Designing a nanobody against a small CPxCG-related zinc finger protein

A tryptophan, with its broad, flat ring system, sits on a helix of this small CPxCG-related zinc finger protein from Bacillota. The same helix carries an isoleucine, a phenylalanine and glutamates, so oily and negatively charged surfaces lie side by side. Nearby strands and a loop complete the site.

The target sequence is: MTDSTVKNASMIAEDTLIEMKCTACGHIDNVPDWIIGEFAEEYRMSGKHGEVEIECPVCNGPRRRIK

The starting binder, a nanobody of 126 residues, is: QVQLVESGGGLVQAGDSLRLSCAASGRTSSNYDYAWFRQAPGKEREFVAAIYWSDGNTYYADSVRGRFTISKDNAKNTVNLRMNSLKSEDTAIYYCAAIFAKRLLKNFEPSYFAYWGQGTQVTVSS

The two are predicted to dock like this:
Amino acid sequence: MTDSTVKNASMIAEDTLIEMKCTACGHIDNVPDWIIGEFAEEYRMSGKHGEVEIECPVCNGPRRRIK
Amino acid sequence: QVQLVESGGGLVQAGDSLRLSCAASGRTSSNYDYAWFRQAPGKEREFVAAIYWSDGNTYYADSVRGRFTISKDNAKNTVNLRMNSLKSEDTAIYYCAAIFAKRLLKNFEPSYFAYWGQGTQVTVSS
């Protein structure tokens, strides 16, 4: 059985990586799906709508998931 | 949303110490863990140090362990990096970054961090 007592450690399975692209500089990289999920929850709690955006580590512009 | 502003960079001599500060603001800044990254010319951003905001646990890259200290100041809402025994290879732009406080990361990859400061230059001359 999965052990639900694991804290602050990697999950039992490998993270699902989601490809994202910066709309400003075009940088492409991979972000774990659970991180995108945390931003989606923050949007929901704040009433913000639209696609999740995460700052680009190259240019600080917005990254969005590639469809 | 979190805004991050770094300060404290400058030109120093090898062997000197320097203290960087990252001011974190925004309505949920206490829900994030923070890290310092650095980027030297022609290199990718590399992890330097991280601090978990809720419990203060700290993590360091091997190249800085024992020389650098990351800390937080809850009253000022700042994350600080004290850098001792600086070397020319520490020359870089230093960035403060934030990620949701959720779980211990296996890797401190730049792409995992959601918010970034503008960076502050540290130059160590020999």

All structures and binding changes described here are a computer model's predictions, not experimental observations. Residues are numbered sequentially along each chain, without an antibody numbering scheme.

The nanobody makes most of its contacts through its third binding loop, CDR3, with help from CDR1 and the framework. Mutations are always in the binder, and target residues are marked as such. Each candidate is built from and compared with the baseline, the best design so far, which changes only when a candidate outranks it.

What happens with Y32S/L104P/Y115L, which alters both CDR1 and CDR3?

Prediction: The candidate ranks far lower, and the model cannot place it confidently on the target. In the baseline, Y32 and Y115 both hydrogen bond to target E42, Y115 rests against target F39, and L104 only grazes target A9. Serine has a much shorter reach than tyrosine, leucine has no hydroxyl, and proline restricts the backbone. Any of these could be responsible.

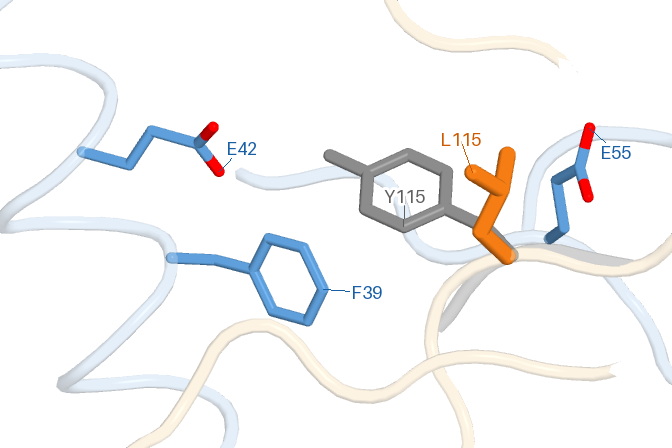
Y115L overlaid on the baseline pose near target F39, E42 and E55, with the old side chain gray, the new one orange and target residues blue. Throughout, dashed lines are the polar contacts of just the one model drawn; the discussion ignores those that don't recur across predictions.

How does F100R, in CDR3, compare?

Prediction: It ranks higher and becomes the baseline. F100 lies against E38, F39 and E42 of the target helix. Arginine keeps contact with target F39 and E42 while forming a salt bridge to target E38 and a hydrogen bond to that residue's backbone. Binder Y32 also settles against target E42. The likely advantage is that arginine's long stem can pack while its positive tip pairs with an acid.

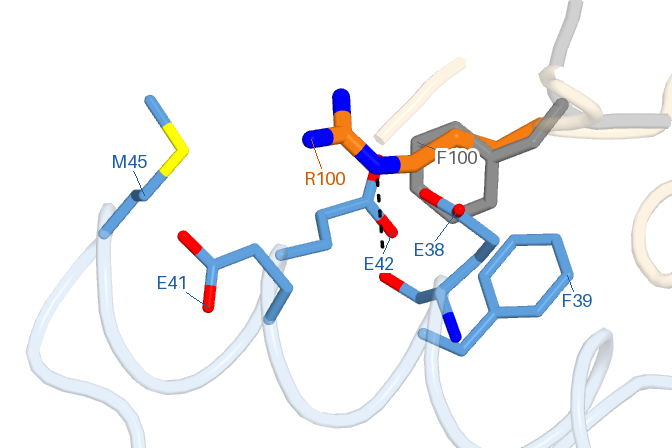
F100R beside target E38, F39 and E42.

What does R100H/K102I/Y112F do to the new baseline?

Prediction: This candidate comes out far behind. H100 touches target F39 and hydrogen bonds to target E42, but gives up arginine's bonds to target E38. I102 hardly reaches that glutamate, against which lysine was packed, and binder Y32 loses its packing on target E42. F112 keeps the tyrosine's contacts with target P32 and I35. Removing two positive charges beside an acidic helix is a plausible cause, although the mutations are not separated here.

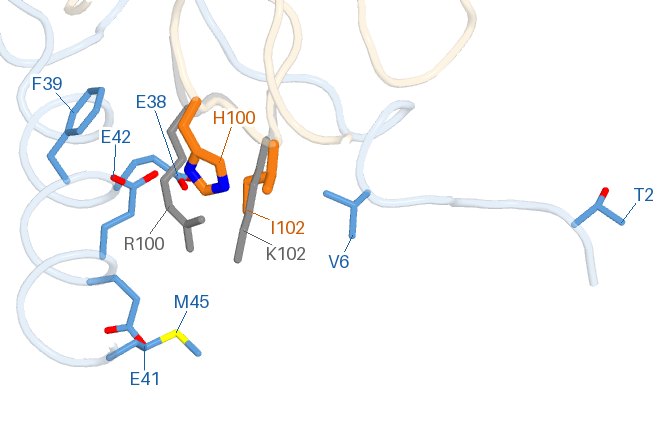
R100H and K102I near target E38, F39 and E42.

How does A114D, near the end of CDR3, fare?

Prediction: The model finds it much less likely to bind and gives it no reliable pose. A114 tucks its methyl group against target F39 and I54, while its backbone hydrogen bonds to the backbone of target E55. Aspartate would put a negative charge into this oily spot, close to a glutamate, which is probably costly.

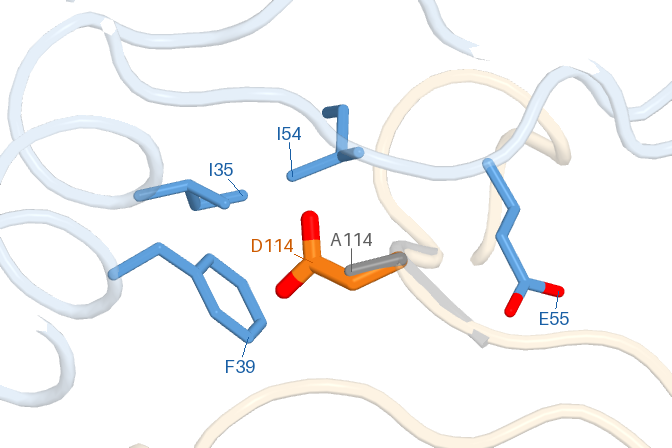
A114D overlaid on the baseline pose, with target I35, F39, I54 and E55.

What is the effect of I99V, near the start of CDR3?

Prediction: It ranks far lower, with no dependable placement on the target. I99 packs against target I35 in the baseline, and valine is just one carbon smaller. That one contact hardly explains so large a drop, so isoleucine may also help support the loop's shape.

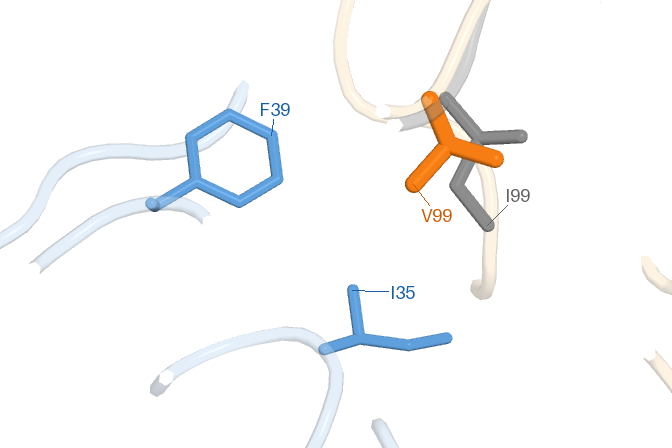
I99V next to target I35 and F39.

Where does L105K/S111M/Y112D land?

Prediction: It comes out far behind, and its pose is uncertain. In the baseline, L105 leans on target W34 and Y112 covers target P32 and I35. S111 sits against target D29 and hydrogen bonds to target R63 and the backbone of target N30. The candidate puts charges on two hydrophobic contacts and swaps a small polar residue for a long nonpolar one, so there are several possible causes.

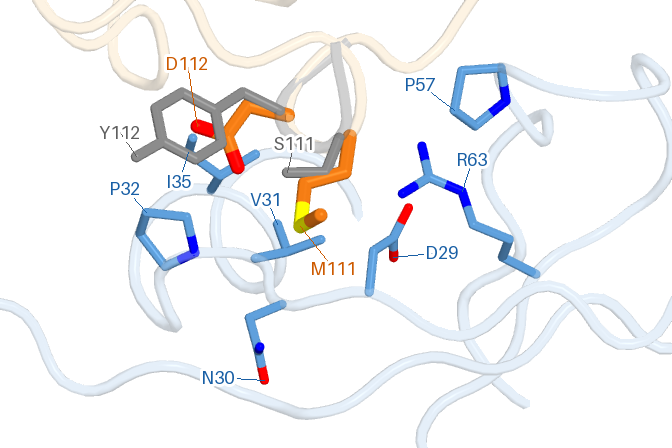
S111M and Y112D overlaid on the baseline pose, with target D29, N30, P32, I35 and R63.

What follows from R103I, within CDR3?

Prediction: The candidate is much less likely to bind, by the model, which settles on no clear pose. R103 lies against the rings of target W34. Isoleucine is hydrophobic, but it is shorter, branched and uncharged. The result suggests that an oily side chain alone does not replace arginine here.

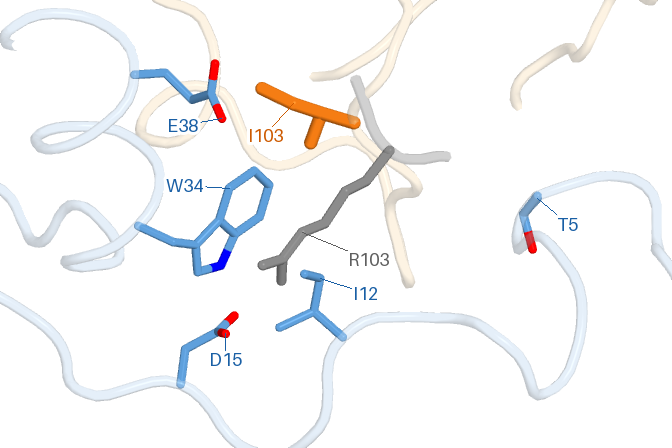
R103I near target I12, D15, W34 and E38.

And what about an aromatic residue there, R103Y?

Prediction: This ranks far lower too, again without a trustworthy pose. Tyrosine could in principle stack on target W34, but it lacks arginine's flexibility and charge. A positive group can interact favorably with the face of an aromatic ring, which may be part of what arginine supplies.

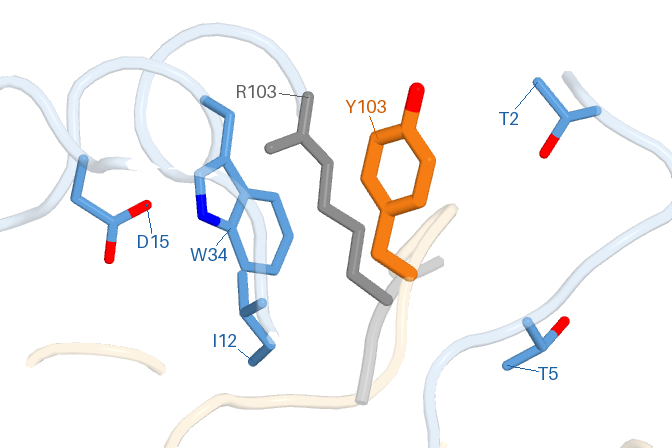
R103Y with target I12, D15 and W34.

How does the model respond to F113Y, in CDR3?

Prediction: It ranks lower. Both residues hydrogen bond to target R63 through the binder backbone, so the contacts do not explain the decline. The added hydroxyl may be less well accommodated within the nanobody itself.

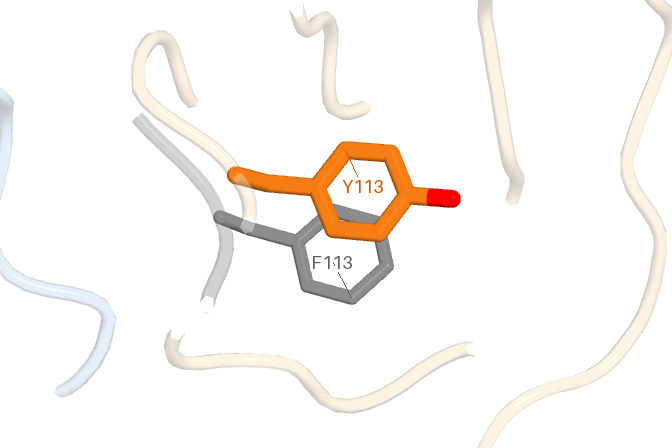
F113Y, with no target residue close enough to be drawn.

What does R103F bring?

Prediction: It falls far behind in the prediction, and no convincing complex forms. Phenylalanine offers target W34 a ring without tyrosine's hydroxyl, so that hydroxyl is unlikely to have been the main problem with R103Y. All three uncharged replacements point toward a need for arginine's charge, its flexible reach, or both.

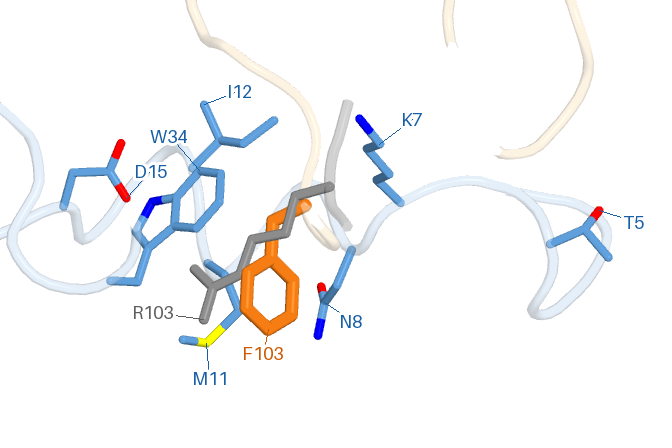
R103F near target M11, I12, D15 and W34.

What does Y112F do by itself?

Prediction: It ranks about level, and the baseline keeps tyrosine. Phenylalanine covers target P32 and I35 just as tyrosine does, suggesting that the ring does the work and the hydroxyl is dispensable. This also shifts suspicion for the earlier R100H/K102I/Y112F result toward positions 100 and 102.

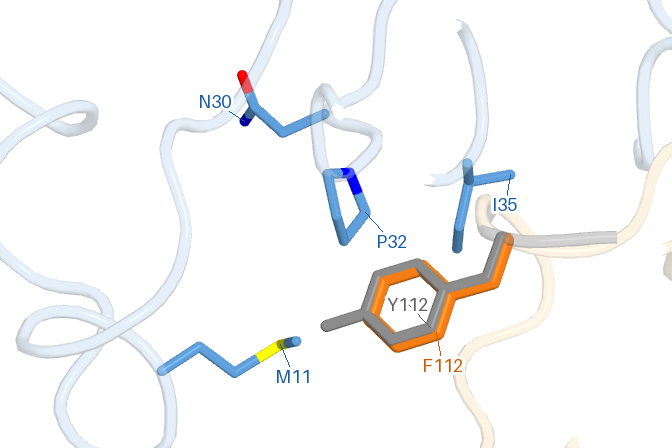
Y112F beside target P32 and I35.

How does the combination R103K/L104Y/A114N perform?

Prediction: It comes out behind. K103 keeps contact with target W34 and adds target M11, while Y104 packs against target K7 and A9, where leucine only brushed target V6. N114 preserves alanine's contacts and adds a hydrogen bond to the backbone of target E55. However, framework W116 loses its packing on target E55, and framework G117 loses its hydrogen bond to target N60.

Those losses may outweigh the new contacts, though no single mutation can be blamed. The surviving pose is consistent with position 103 favoring a long, positive side chain.

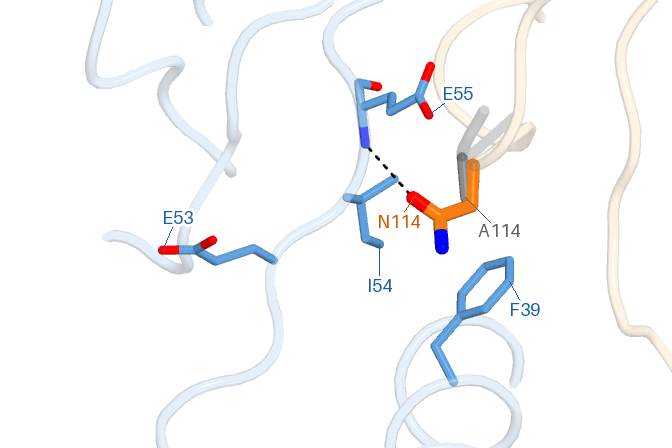
A114N with target F39, I54 and E55.

What happens when L104G removes a CDR3 side chain altogether?

Prediction: The candidate ranks far lower and cannot be positioned with confidence. L104 makes only glancing contact with target V6, so lost packing on the target is a poor explanation. Glycine allows much more backbone freedom and may loosen the loop between R103 and L105, both of which touch target W34.

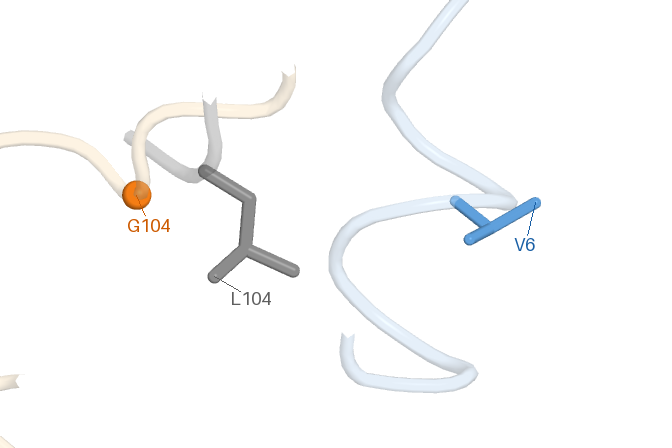
L104G near target V6.

How does R103H/L105F/S111T measure up?

Prediction: By the model it is much less likely to bind, and its placement is unresolved. Two mutations alter residues resting on target W34, and the third adds a methyl group where serine fits against target D29 and N30. Histidine is shorter than arginine and mostly neutral, so the earlier results at 103 make it a suspect. The other two mutations cannot be judged from this candidate.

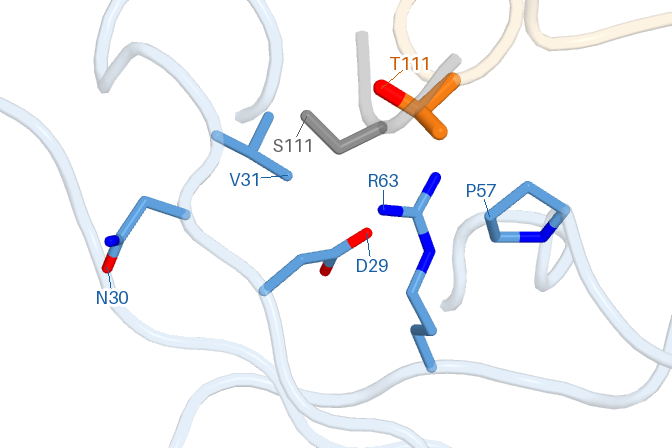
S111T beside target D29, N30 and R63.

What is the outcome of Y32N/I99P/L105I?

Prediction: It comes out far behind, with no well-defined pose. In the baseline, Y32 packs against and hydrogen bonds to target E42, I99 meets target I35, and L105 meets target W34. Asparagine shortens the first side chain, proline constrains the backbone, and isoleucine changes the branching of the third. Position 99 has already proved sensitive, but all three could contribute.

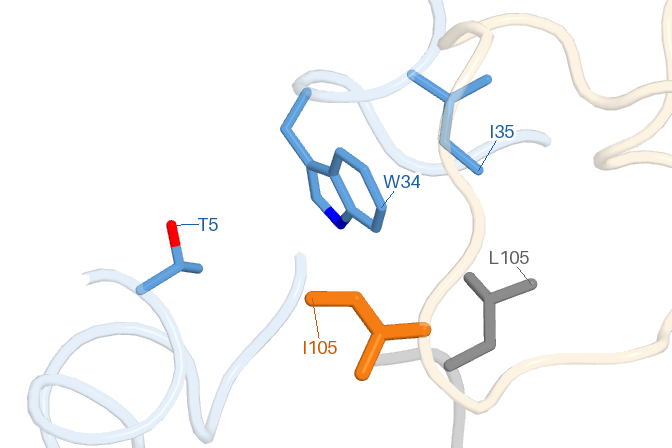
L105I overlaid on the baseline pose near target W34 and I35.

Where does A114V place?

Prediction: It comes out ahead and is carried forward alongside R100. Valine retains alanine's packing on target F39 and I54 and the backbone hydrogen bond with target E55. Its extra methyl groups probably fill this hydrophobic spot more fully, without aspartate's charge or asparagine's polarity.

Contacts shift elsewhere too. Binder T28 reaches target E42, and binder R45, in the framework, packs on target P57 and hydrogen bonds to target N60. Meanwhile R100 loses its contact with target F39 and its hydrogen bond to the backbone of target E38, and binder A101 leaves target W34.

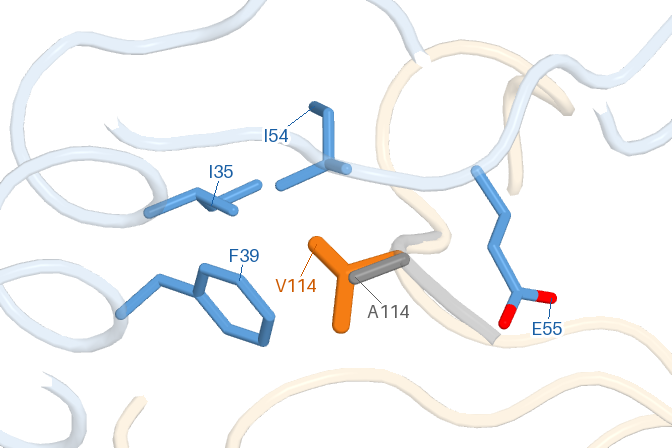
A114V among target I35, F39, I54 and E55.

What does R100Y/L105F/E109I do from here?

Prediction: The model finds it more likely to bind, and all three mutations enter the baseline. R100 was centered on target E38, with packing and a salt bridge. Y100 instead spreads across target W34, I35, E38, F39 and E42, hydrogen bonding to E42 and the backbone of F39. F105 stays on target W34 but drops leucine's contact with target M11, and neither residue at 109 touches the target consistently.

The gain comes despite binder T28 and Y32 losing their packing on target E42, and I99 losing its packing on target I35. Tyrosine's combination of ring and hydroxyl is an appealing explanation, but the credit belongs to the three mutations together.

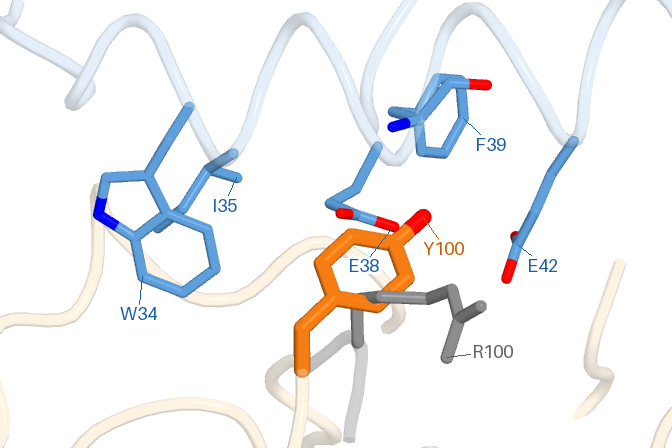
R100Y along target W34, I35, E38, F39 and E42.

What comes of L104V on this baseline?

Prediction: The ranking is essentially unchanged, so leucine stays. L104 now has no steady contact with the target, and valine only skims target S4. Binder R103 loses a salt bridge to target D15 with little apparent net cost. Unlike glycine, valine may restrain the backbone enough to preserve the loop.

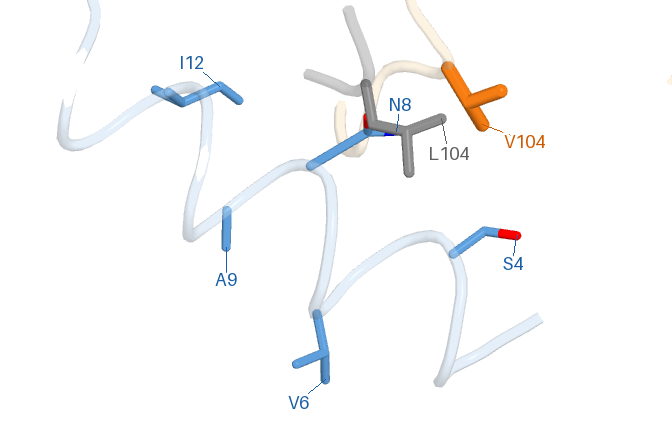
L104V near target S4, V6 and A9.

How does Y100T/L104W/F105Y compare?

Prediction: It ranks far lower. T100 touches only target W34 and E38, giving up tyrosine's hydrogen bonds and its packing on target I35, F39 and E42. W104 gains contact with target K7, and Y105 adds target I12 while keeping W34. Binder V114 and Y115 gain contacts with target E55, but P110 leaves target P57 and Y115 loses its hydrogen bond to target E42. Reduced coverage of the helix is a likely cause, though it is not isolated.

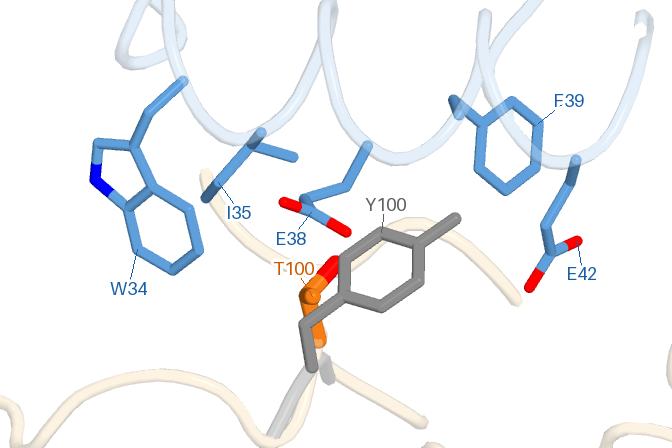
Y100T with target W34, I35, E38, F39 and E42.

The best design overall carries F100Y/L105F/E109I/A114V, with position 100 having passed through arginine. It ranks far higher than the starting nanobody, and the model is confident in its interface.

The final sequence is: QVQLVESGGGLVQAGDSLRLSCAASGRTSSNYDYAWFRQAPGKEREFVAAIYWSDGNTYYADSVRGRFTISKDNAKNTVNLRMNSLKSEDTAIYYCAAIYAKRLFKNFIPSYFVYWGQGTQVTVSS

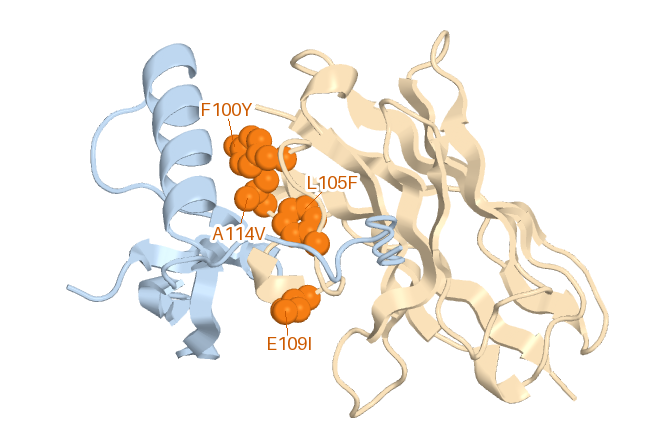
The whole final complex, with the target pale blue, the binder pale orange and side chains that differ from the start shown as orange spheres.

What does this target want from a binder? The predictions favor broad coverage of its helix by side chains that can both pack and make polar contacts. At binder position 100, arginine improves on phenylalanine, and tyrosine features in the best design. Y32 and Y115 supply hydrogen bonds to target E42, and K102 pairs with target E38. Around target W34, the favored arrangement is a long, positive R103, which also reaches target D15, together with a hydrophobic leucine or phenylalanine at 105.

Further along CDR3, the predictions favor a compact hydrophobic valine at 114 against target F39 and I54, and accept either tyrosine or phenylalanine at 112 over target P32 and I35. The best design also keeps S111 beside target D29 and N30, while binder R45, P110, W116 and G117 hold the target's stretch from E55 to N60.

The changes the model disfavors are uncharged replacements at 103, a negative charge at 114, valine at 99, tyrosine at 113 and glycine at 104. The last three involve side chains with little or no target contact in the final design, which suggests that preserving the shape of CDR3 matters alongside matching the target's chemistry.